# Designing a minibinder for a Poribacteria agglutinin domain protein

The target is the agglutinin C-terminal domain-containing protein of Poribacteria bacterium.

Target sequence: MPKVKYWDVWRSVRDTKQQFSNRQVQDALKASGLSKLQGLPLDNTYWGVSLETWQLILAYNGTDKKRYVKDTFDCDNFAILFAGSVADKFSINGAGIVIDYSGGHAYSALLVATENGLAFATIEPQNDQFVIKMDGMYDAEFGFIMLA

Starting minibinder: SDEEKIERFERFIERASRRLERLYRRYLRAERSPSPEAEREVERLRKQMRDIVRAMRRAAVEIEEVVDDPERFRALMQLIFRAFLRMGRRKAQ

Here is the predicted structure of the unmutated complex.
């Protein structure tokens, strides 16, 4: 497949980003499959992008991280690095980090701007890749989500 | 050198973890109070925690470029993960 270019992703971010308040993020968490987690939205203002834009961001991030091959790359490392990379490259604070205490795992939760408002998606491993799932939120009973 | 960068990373994460726990404990106490003074304290503490979390994430991105050994890289990332784990366990006072 053609390599995803930074500038094309940047334009998609520009064209689909929407601003949300801290209150809107808190309300969306309570309405989501992440509602049992303690929410830590640490910013006053958040940027979400469309699901399509998140998919472009993920594809771009994958082409830049080829030196860490399948057997050594896990969800915990990915969640932390992805949040950092997205903030650095696209100035988007919408990639959150979930800490799930029951399994000792971390994963990504994403602020998705939809036509009906703010929603969440997760990034999960599948077939030695990471994929974005709108309906794939974990039924985490114990943990927290941090958005900065 | 690369080893100096790794040692600096380890010290930074250890220090950041301790401060994050202290700030979160104060945040939880302040969040219980309905006063305008407590609301300003909550806002200030959120900003301080945000700055630390952002610095820790930036450090992760930077150290990825330094460490070639995947198992060593995983061990370094576990320091950040455990810091977040410890922070979140401080839910209430």
């Amino acid at each position: 497949m053609p390599k995803v270019k930074y500038w094309d992703v940047w334009r998609s971010v520009r064209d689909t980003k929407q601003q949300f308040s801290n209150r809107q993020v808190q309300d969306a968490l309570k309405a989501s499959g992440l509602s049992k987690l303690q929410g830590l939205p640490l910013d006053n203002t958040y940027w979400g992008v469309s699901l399509e834009t998140w998919q472009l961001i993920l594809a771009y991030n994958g082409t830049d991280k080829k030196r860490y091959v399948k057997d050594t790359f896990d969800c915990d490392n990915f969640a932390i690095l992805f949040a950092g990379s997205v903030a650095d490259k696209f100035s988007i604070n919408g990639a959150g980090i979930v800490i799930d205490y029951s399994g000792g795992h971390a994963y990504s939760a994403l602020l998705v701007a939809t036509e009906n408002g703010l929603a969440f998606a997760t990034i999960e491993p599948q077939n030695d890749q990471f994929v974005i799932k709108m309906d794939g939120m974990y039924d985490a009973e114990f943990g927290f989500i941090m958005l900065a | 050198s690369d080893e100096e960068k790794i040692e600096r990373f380890e010290r930074f994460i250890e220090r950041a973890s301790r401060r994050l726990e202290r700030l979160y404990r104060r945040y939880l106490r302040a969040e219980r109070s309905p006063s305008p003074e407590a609301e300003r304290e909550v806002e200030r503490l959120r900003k301080q925690m945000r700055d630390i979390v952002r610095a820790m994430r930036r450090a992760a991105v930077e150290i990825e470029e330094v460490v070639d050994d995947p198992e060593r890289f995983r061990a370094l990332m576990q320091l950040i993960f455990r810091a977040f784990l410890r922070m979140g366990r401080r839910k209430a006072q």

Every structure and every effect on binding described here comes from computation, not from experiment.

## 1. M77L+K91I

M77L+K91I, both in the binder's third helix, is predicted to improve binding. Leucine rests against target N77, as methionine did. Lysine 91 only grazed target Q38, whereas isoleucine packs against both Q38 and F144, although binder Y24 loses its hydrogen bond to Q38. The added nonpolar contact may help, but the two mutations cannot be judged separately. This mutant becomes the parent.

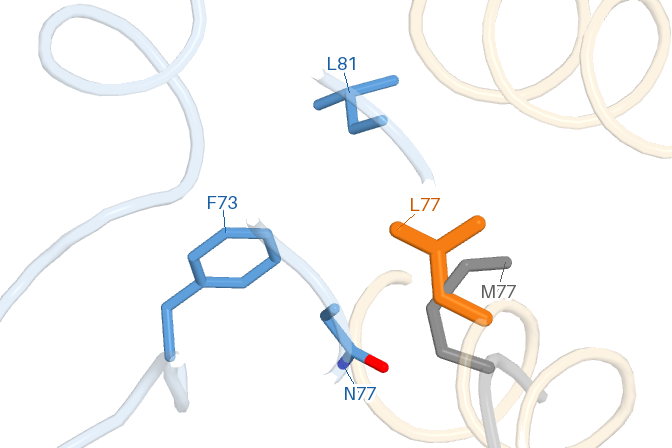
M77L beside target F73, N77 and L81, with the old side chain in gray, the new one in orange and target residues in blue. Each close-up shows one of several predicted models, with close polar atoms joined by dashes; the text follows the consensus of the predictions, so the two can differ.

## 2. Y27N+E65R

Y27N+E65R is predicted to bind far worse than the parent. In helix 1, the tyrosine ring lay against target L40, which the smaller, polar asparagine scarcely reaches. In helix 2, arginine forms a salt bridge to target D88 where glutamate had no lasting partner. Uncovering L40 is a plausible cost, though the arginine could also contribute. The parent is kept.

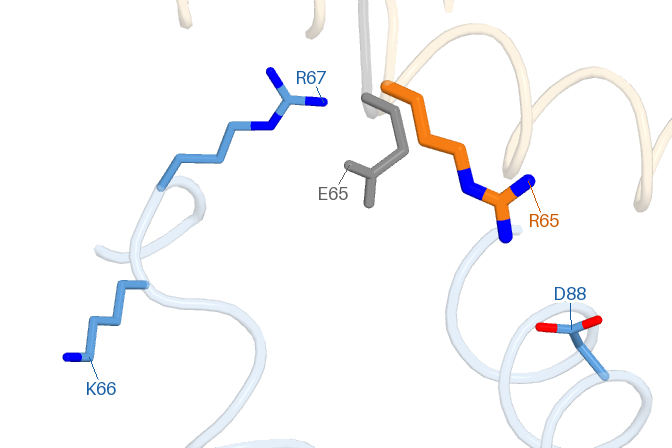
E65R with target K66, R67 and D88.

## 3. L77S

L77S is expected to reduce affinity and is not retained. Serine replaces leucine's packing against target N77 with a hydrogen bond. Meanwhile, the backbone of binder R74 loses its bond to N77, and binder L85 loses contact with target I99. Even beside a polar residue, covering surface appears to be worth more here than adding a hydrogen bond.

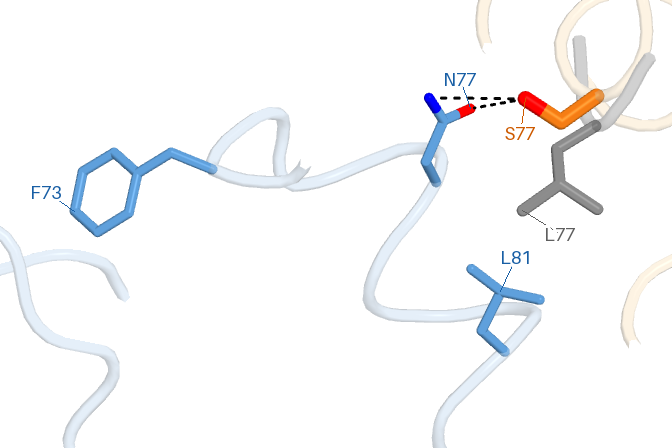
L77S with target F73, N77 and L81.

## 4. L85E

L85E brings a large predicted loss, so leucine stays. This helix 3 residue packed against target I99 and Y101. Glutamate preserves the Y101 contact and the backbone hydrogen bond to it, but gives up I99, and binder I91 comes away from target F144. A carboxylate is costly to remove from water and probably fits poorly among these hydrophobic side chains.

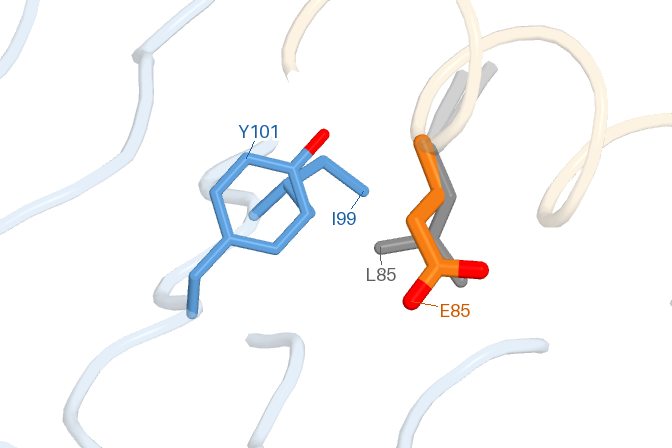
L85E with target I99 and Y101.

## 5. M87V

M87V is predicted to impair binding severely and is discarded. Both methionine and valine touch target F144 from helix 3, so the contacts alone do not explain the result. Valine is shorter, branches close to the backbone and is less favorable in helices, so it may fill the space poorly or weaken the helix.

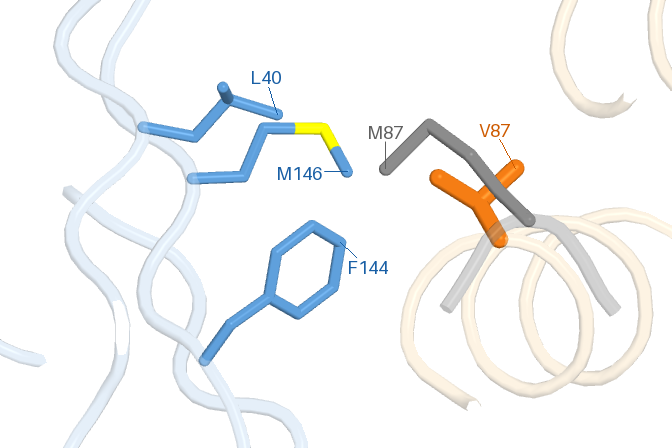
M87V with target L40, F144 and M146.

## 6. M87R

M87R is also predicted to bind much worse, and the parent stands. Methionine packed against target F144, but the arginine mutant cannot be placed reliably on the target, so its contacts are unknown. Together with the valine result, this suggests that the site needs both reach and nonpolar character, which methionine combines.

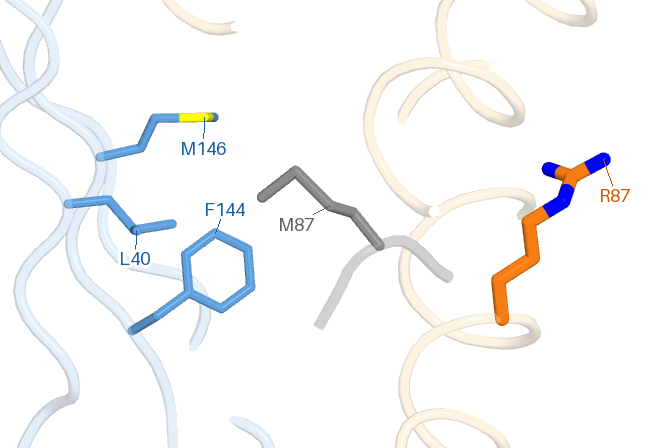
M87R laid onto the parent's pose, with target L40, F144 and M146.

## 7. R89E+A92L

R89E+A92L, near the end of helix 3, gives a predicted gain. Glutamate keeps the backbone hydrogen bond to target Y101 and also packs against that residue. Alanine 92 touched only target F142, while leucine spreads across Q38, F142, G143 and F144, with binder I91 giving up its contacts to Q38 and F144. Fuller coverage of this aromatic patch is a likely benefit, although neither mutation is tested alone. Both pass into the new parent.

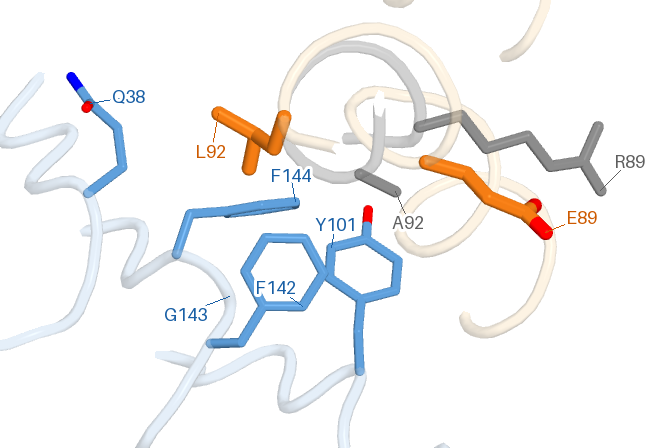
R89E+A92L with target Q38, Y101, F142, G143 and F144.

## 8. E43Q+E65W

E43Q+E65W, both in helix 2, leaves predicted binding about the same. Glutamine loses the hydrogen bond that glutamate made to target N44. Tryptophan leans on target K65, where glutamate had no stable contact. These interactions may be minor, or their effects may cancel. The parent is unchanged.

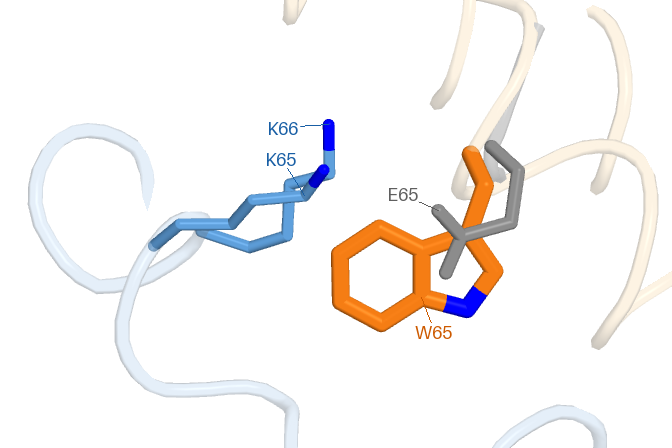
E65W with target K65 and K66.

## 9. R57L

R57L is expected to enhance affinity. In helix 2, arginine packed against target A83 and G84 and hydrogen-bonded to the backbone of A148. Leucine trades these for contact with target I80, while binder R50 gains packing against A148. The surroundings are largely nonpolar, so arginine's hydrogen bond may not have repaid the cost of partly burying its charge. This mutant becomes the parent.

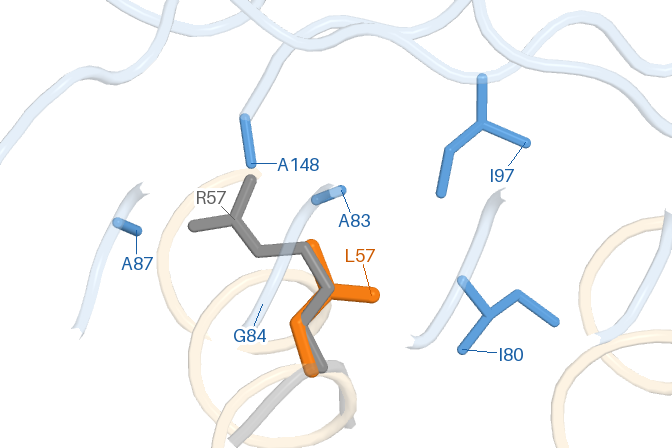
R57L with target I80, A83, G84, I97 and A148.

## 10. R50K+V53L

R50K+V53L is predicted to bind worse, despite two conservative substitutions in helix 2. Lysine retains arginine's packing and its salt bridge to target D43. Leucine keeps valine's contacts with target M146 and A148 and adds L42. Farther away, binder G88 loses its backbone hydrogen bond to target Y101, and binder E89 and L92 lose packing against Y101 and F144, respectively. A shift in how the binder sits may be responsible, and neither mutation is kept.

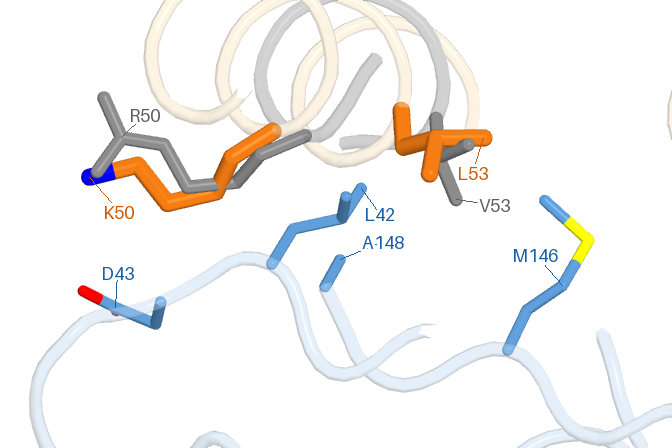
R50K+V53L with target L42, D43, M146 and A148.

## 11. E31Q+R74Q

E31Q+R74Q makes little predicted difference and is set aside. In helix 1, E31 only brushed target Q38, and glutamine finds no steady partner. In helix 3, Q74 adds packing against target F73 and preserves the hydrogen bond to N77. That bond comes from the binder's backbone, which may explain why the side chain can change.

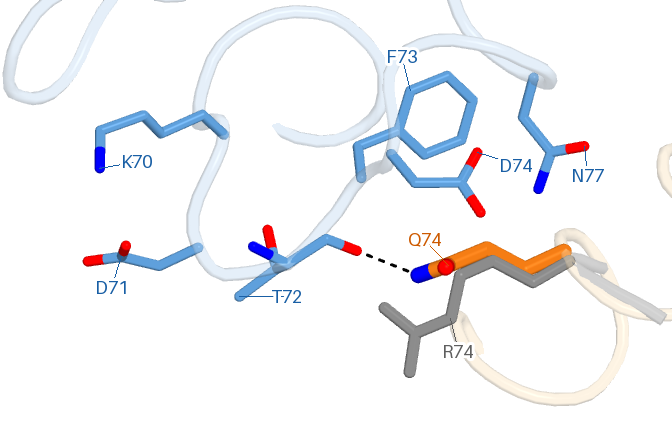
R74Q with target K70, D71, T72, F73, D74 and N77.

## 12. P34D

P34D is predicted to be essentially neutral, and the parent remains. The position lies in a binder loop, where neither proline nor aspartate makes lasting contact with the target. An added charge this far from the interface probably has little to act on.

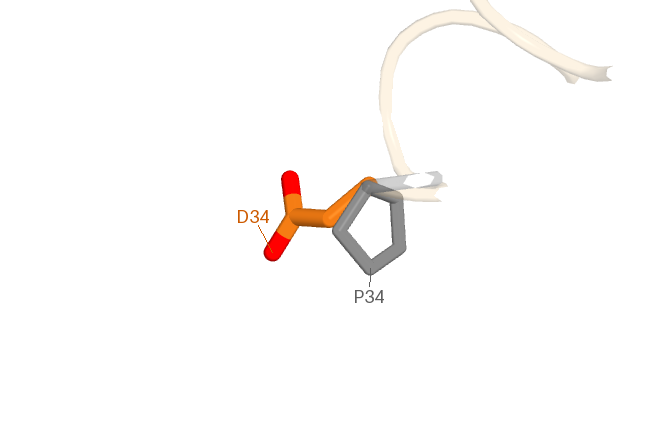
P34D, with no target residue near enough to be drawn.

## 13. R54I+E64L

R54I+E64L is expected to reduce affinity sharply and is dropped. In helix 2, R54 formed a salt bridge with target D43 and a hydrogen bond to the backbone of A148, while isoleucine hardly touches A148. Leucine 64 packs against target K66 and L81 and removes a like-charge approach to D64, but sacrifices a salt bridge to R67. The new packing seems not to compensate for the lost polar links, though each mutation's share is unknown.

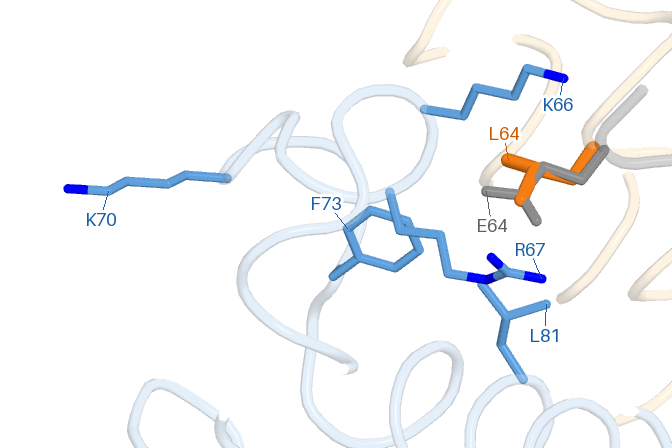
E64L with target K66, R67, K70, F73 and L81.

## 14. V61A+L77F

V61A+L77F produces a large predicted loss. In helix 2, valine sat against target G84, whose lack of a side chain allows close approach, but alanine only grazes L81. Phenylalanine extends the contacts of position 77 from target N77 to I80 and L81, yet binder R74 loses its backbone bond to N77. A gap at 61, crowding at 77, or both could be responsible. The parent is retained.

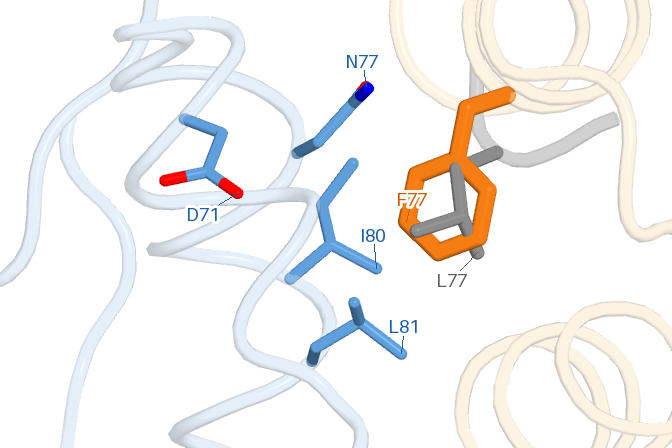
L77F with target D71, N77, I80 and L81.

## 15. E65K

E65K has no appreciable effect on predicted binding and is not carried forward. Neither side chain holds a steady contact with the target. Tolerance of a full charge reversal suggests that this helix 2 position faces mostly solvent.

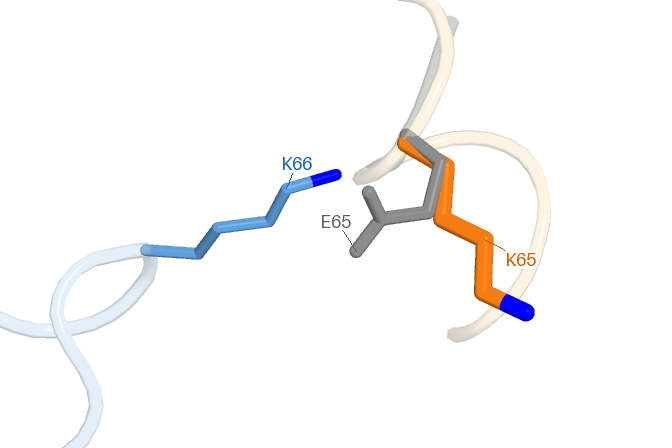
E65K with target K66.

## 16. L77R+G88A

L77R+G88A is predicted to bind far worse, so the parent stays. Arginine keeps contact with target N77, reaches L81 and forms a salt bridge to D74, but both binder R74 and Q78 lose their hydrogen bonds to N77. Alanine 88 packs against target Y101 and F144 in place of glycine's backbone hydrogen bond to Y101. Either the long charged side chain or the added methyl group may prevent helix 3 from seating closely.

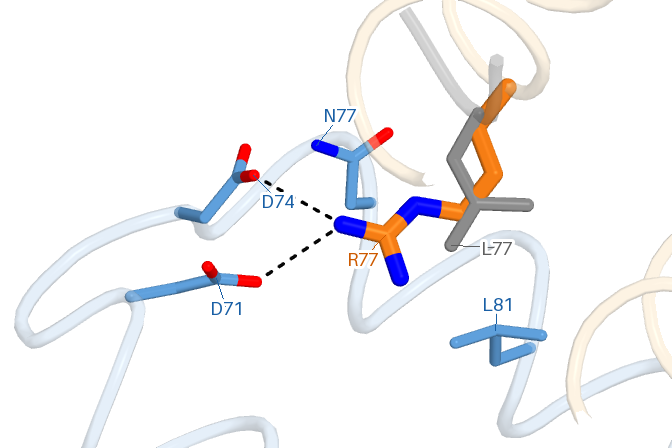
L77R with target D71, D74, N77 and L81.

## 17. R74T+Q78N

R74T+Q78N is predicted to bind about as well as the parent, which is kept. Threonine exchanges the backbone bond to target N77 for a hydrogen bond to the backbone of T72. Asparagine 78 bonds to N77 just as glutamine did. This stretch of helix 3 seems to accept alternative polar arrangements.

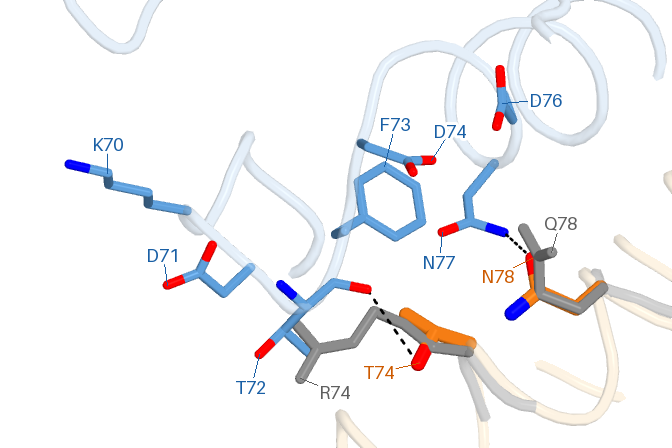
R74T+Q78N with target T72, F73, D74, D76 and N77.

## 18. E64D+R74N

E64D+R74N leaves expected affinity roughly unchanged and is not adopted. Aspartate maintains the salt bridge to target R67, touches L81 and no longer lies close to the like-charged D64. Asparagine keeps the backbone bond to target N77 and adds another hydrogen bond to it. These apparent refinements bring no clear predicted benefit, perhaps because water competes for such polar groups.

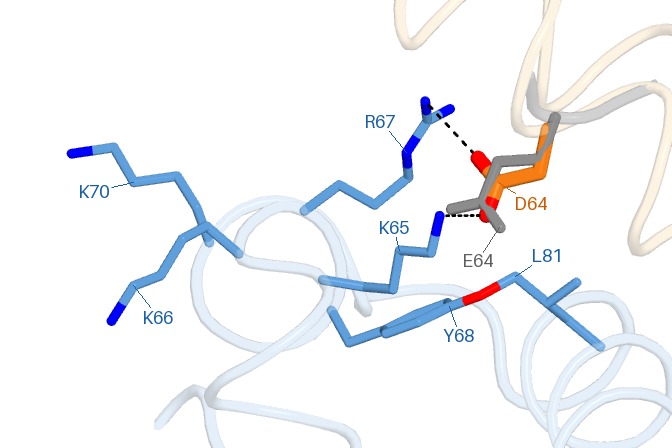
E64D with target K65, K66, R67, Y68, K70 and L81.

## The final design

The best design is mutant 9, which carries R57L+M77L+R89E+K91I+A92L. It is predicted to bind far better than the starting minibinder, and its interface is modelled with confidence.

Final sequence: SDEEKIERFERFIERASRRLERLYRRYLRAERSPSPEAEREVERLRKQMRDIVRAMLRAAVEIEEVVDDPERFRALLQLIFRAFLRMGERILQ

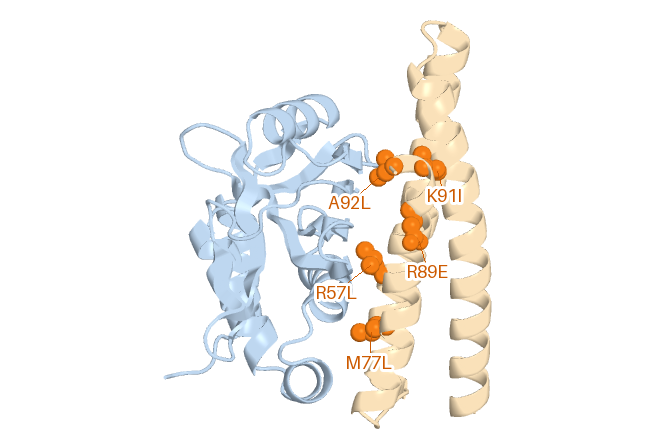
The final complex, with the target in pale blue, the binder in pale orange and the side chains that differ from the start as orange spheres.

## What this target wants from a binder

The predictions favor a broad nonpolar face, supplied mainly by helix 3. Binder I80, F81 and F84, which are never mutated, cover a surface including target I80, I97, I99, A106 and M146. Single mutations support leucine at binder 85 against target I99 and Y101, methionine at 87 against F144 and M146, leucine at 57 against I80, and leucine over serine at 77 against N77. Binder L92 extends this face over target F142 to F144, though its predicted gain is shared with E89.

Evidence from paired mutations is less certain. It favors keeping binder Y27 on target L40, V53 on M146, V61 on G84, and G88 with its backbone bond to Y101. It also favors retaining the charged residues, with binder R50 and R54 paired to target D43 and an acidic residue at 64 facing R67. Binder positions 31, 34, 43, 65 and 74 appear to offer more freedom.

The predictions argue against charge at binder 57, 85 or 87, against shortening the side chain at 87, and more tentatively against bulky replacements at 77 or 88. They favor nonpolar side chains sized to their sites, and suggest avoiding a new salt bridge or hydrogen bond that comes at the expense of existing packing.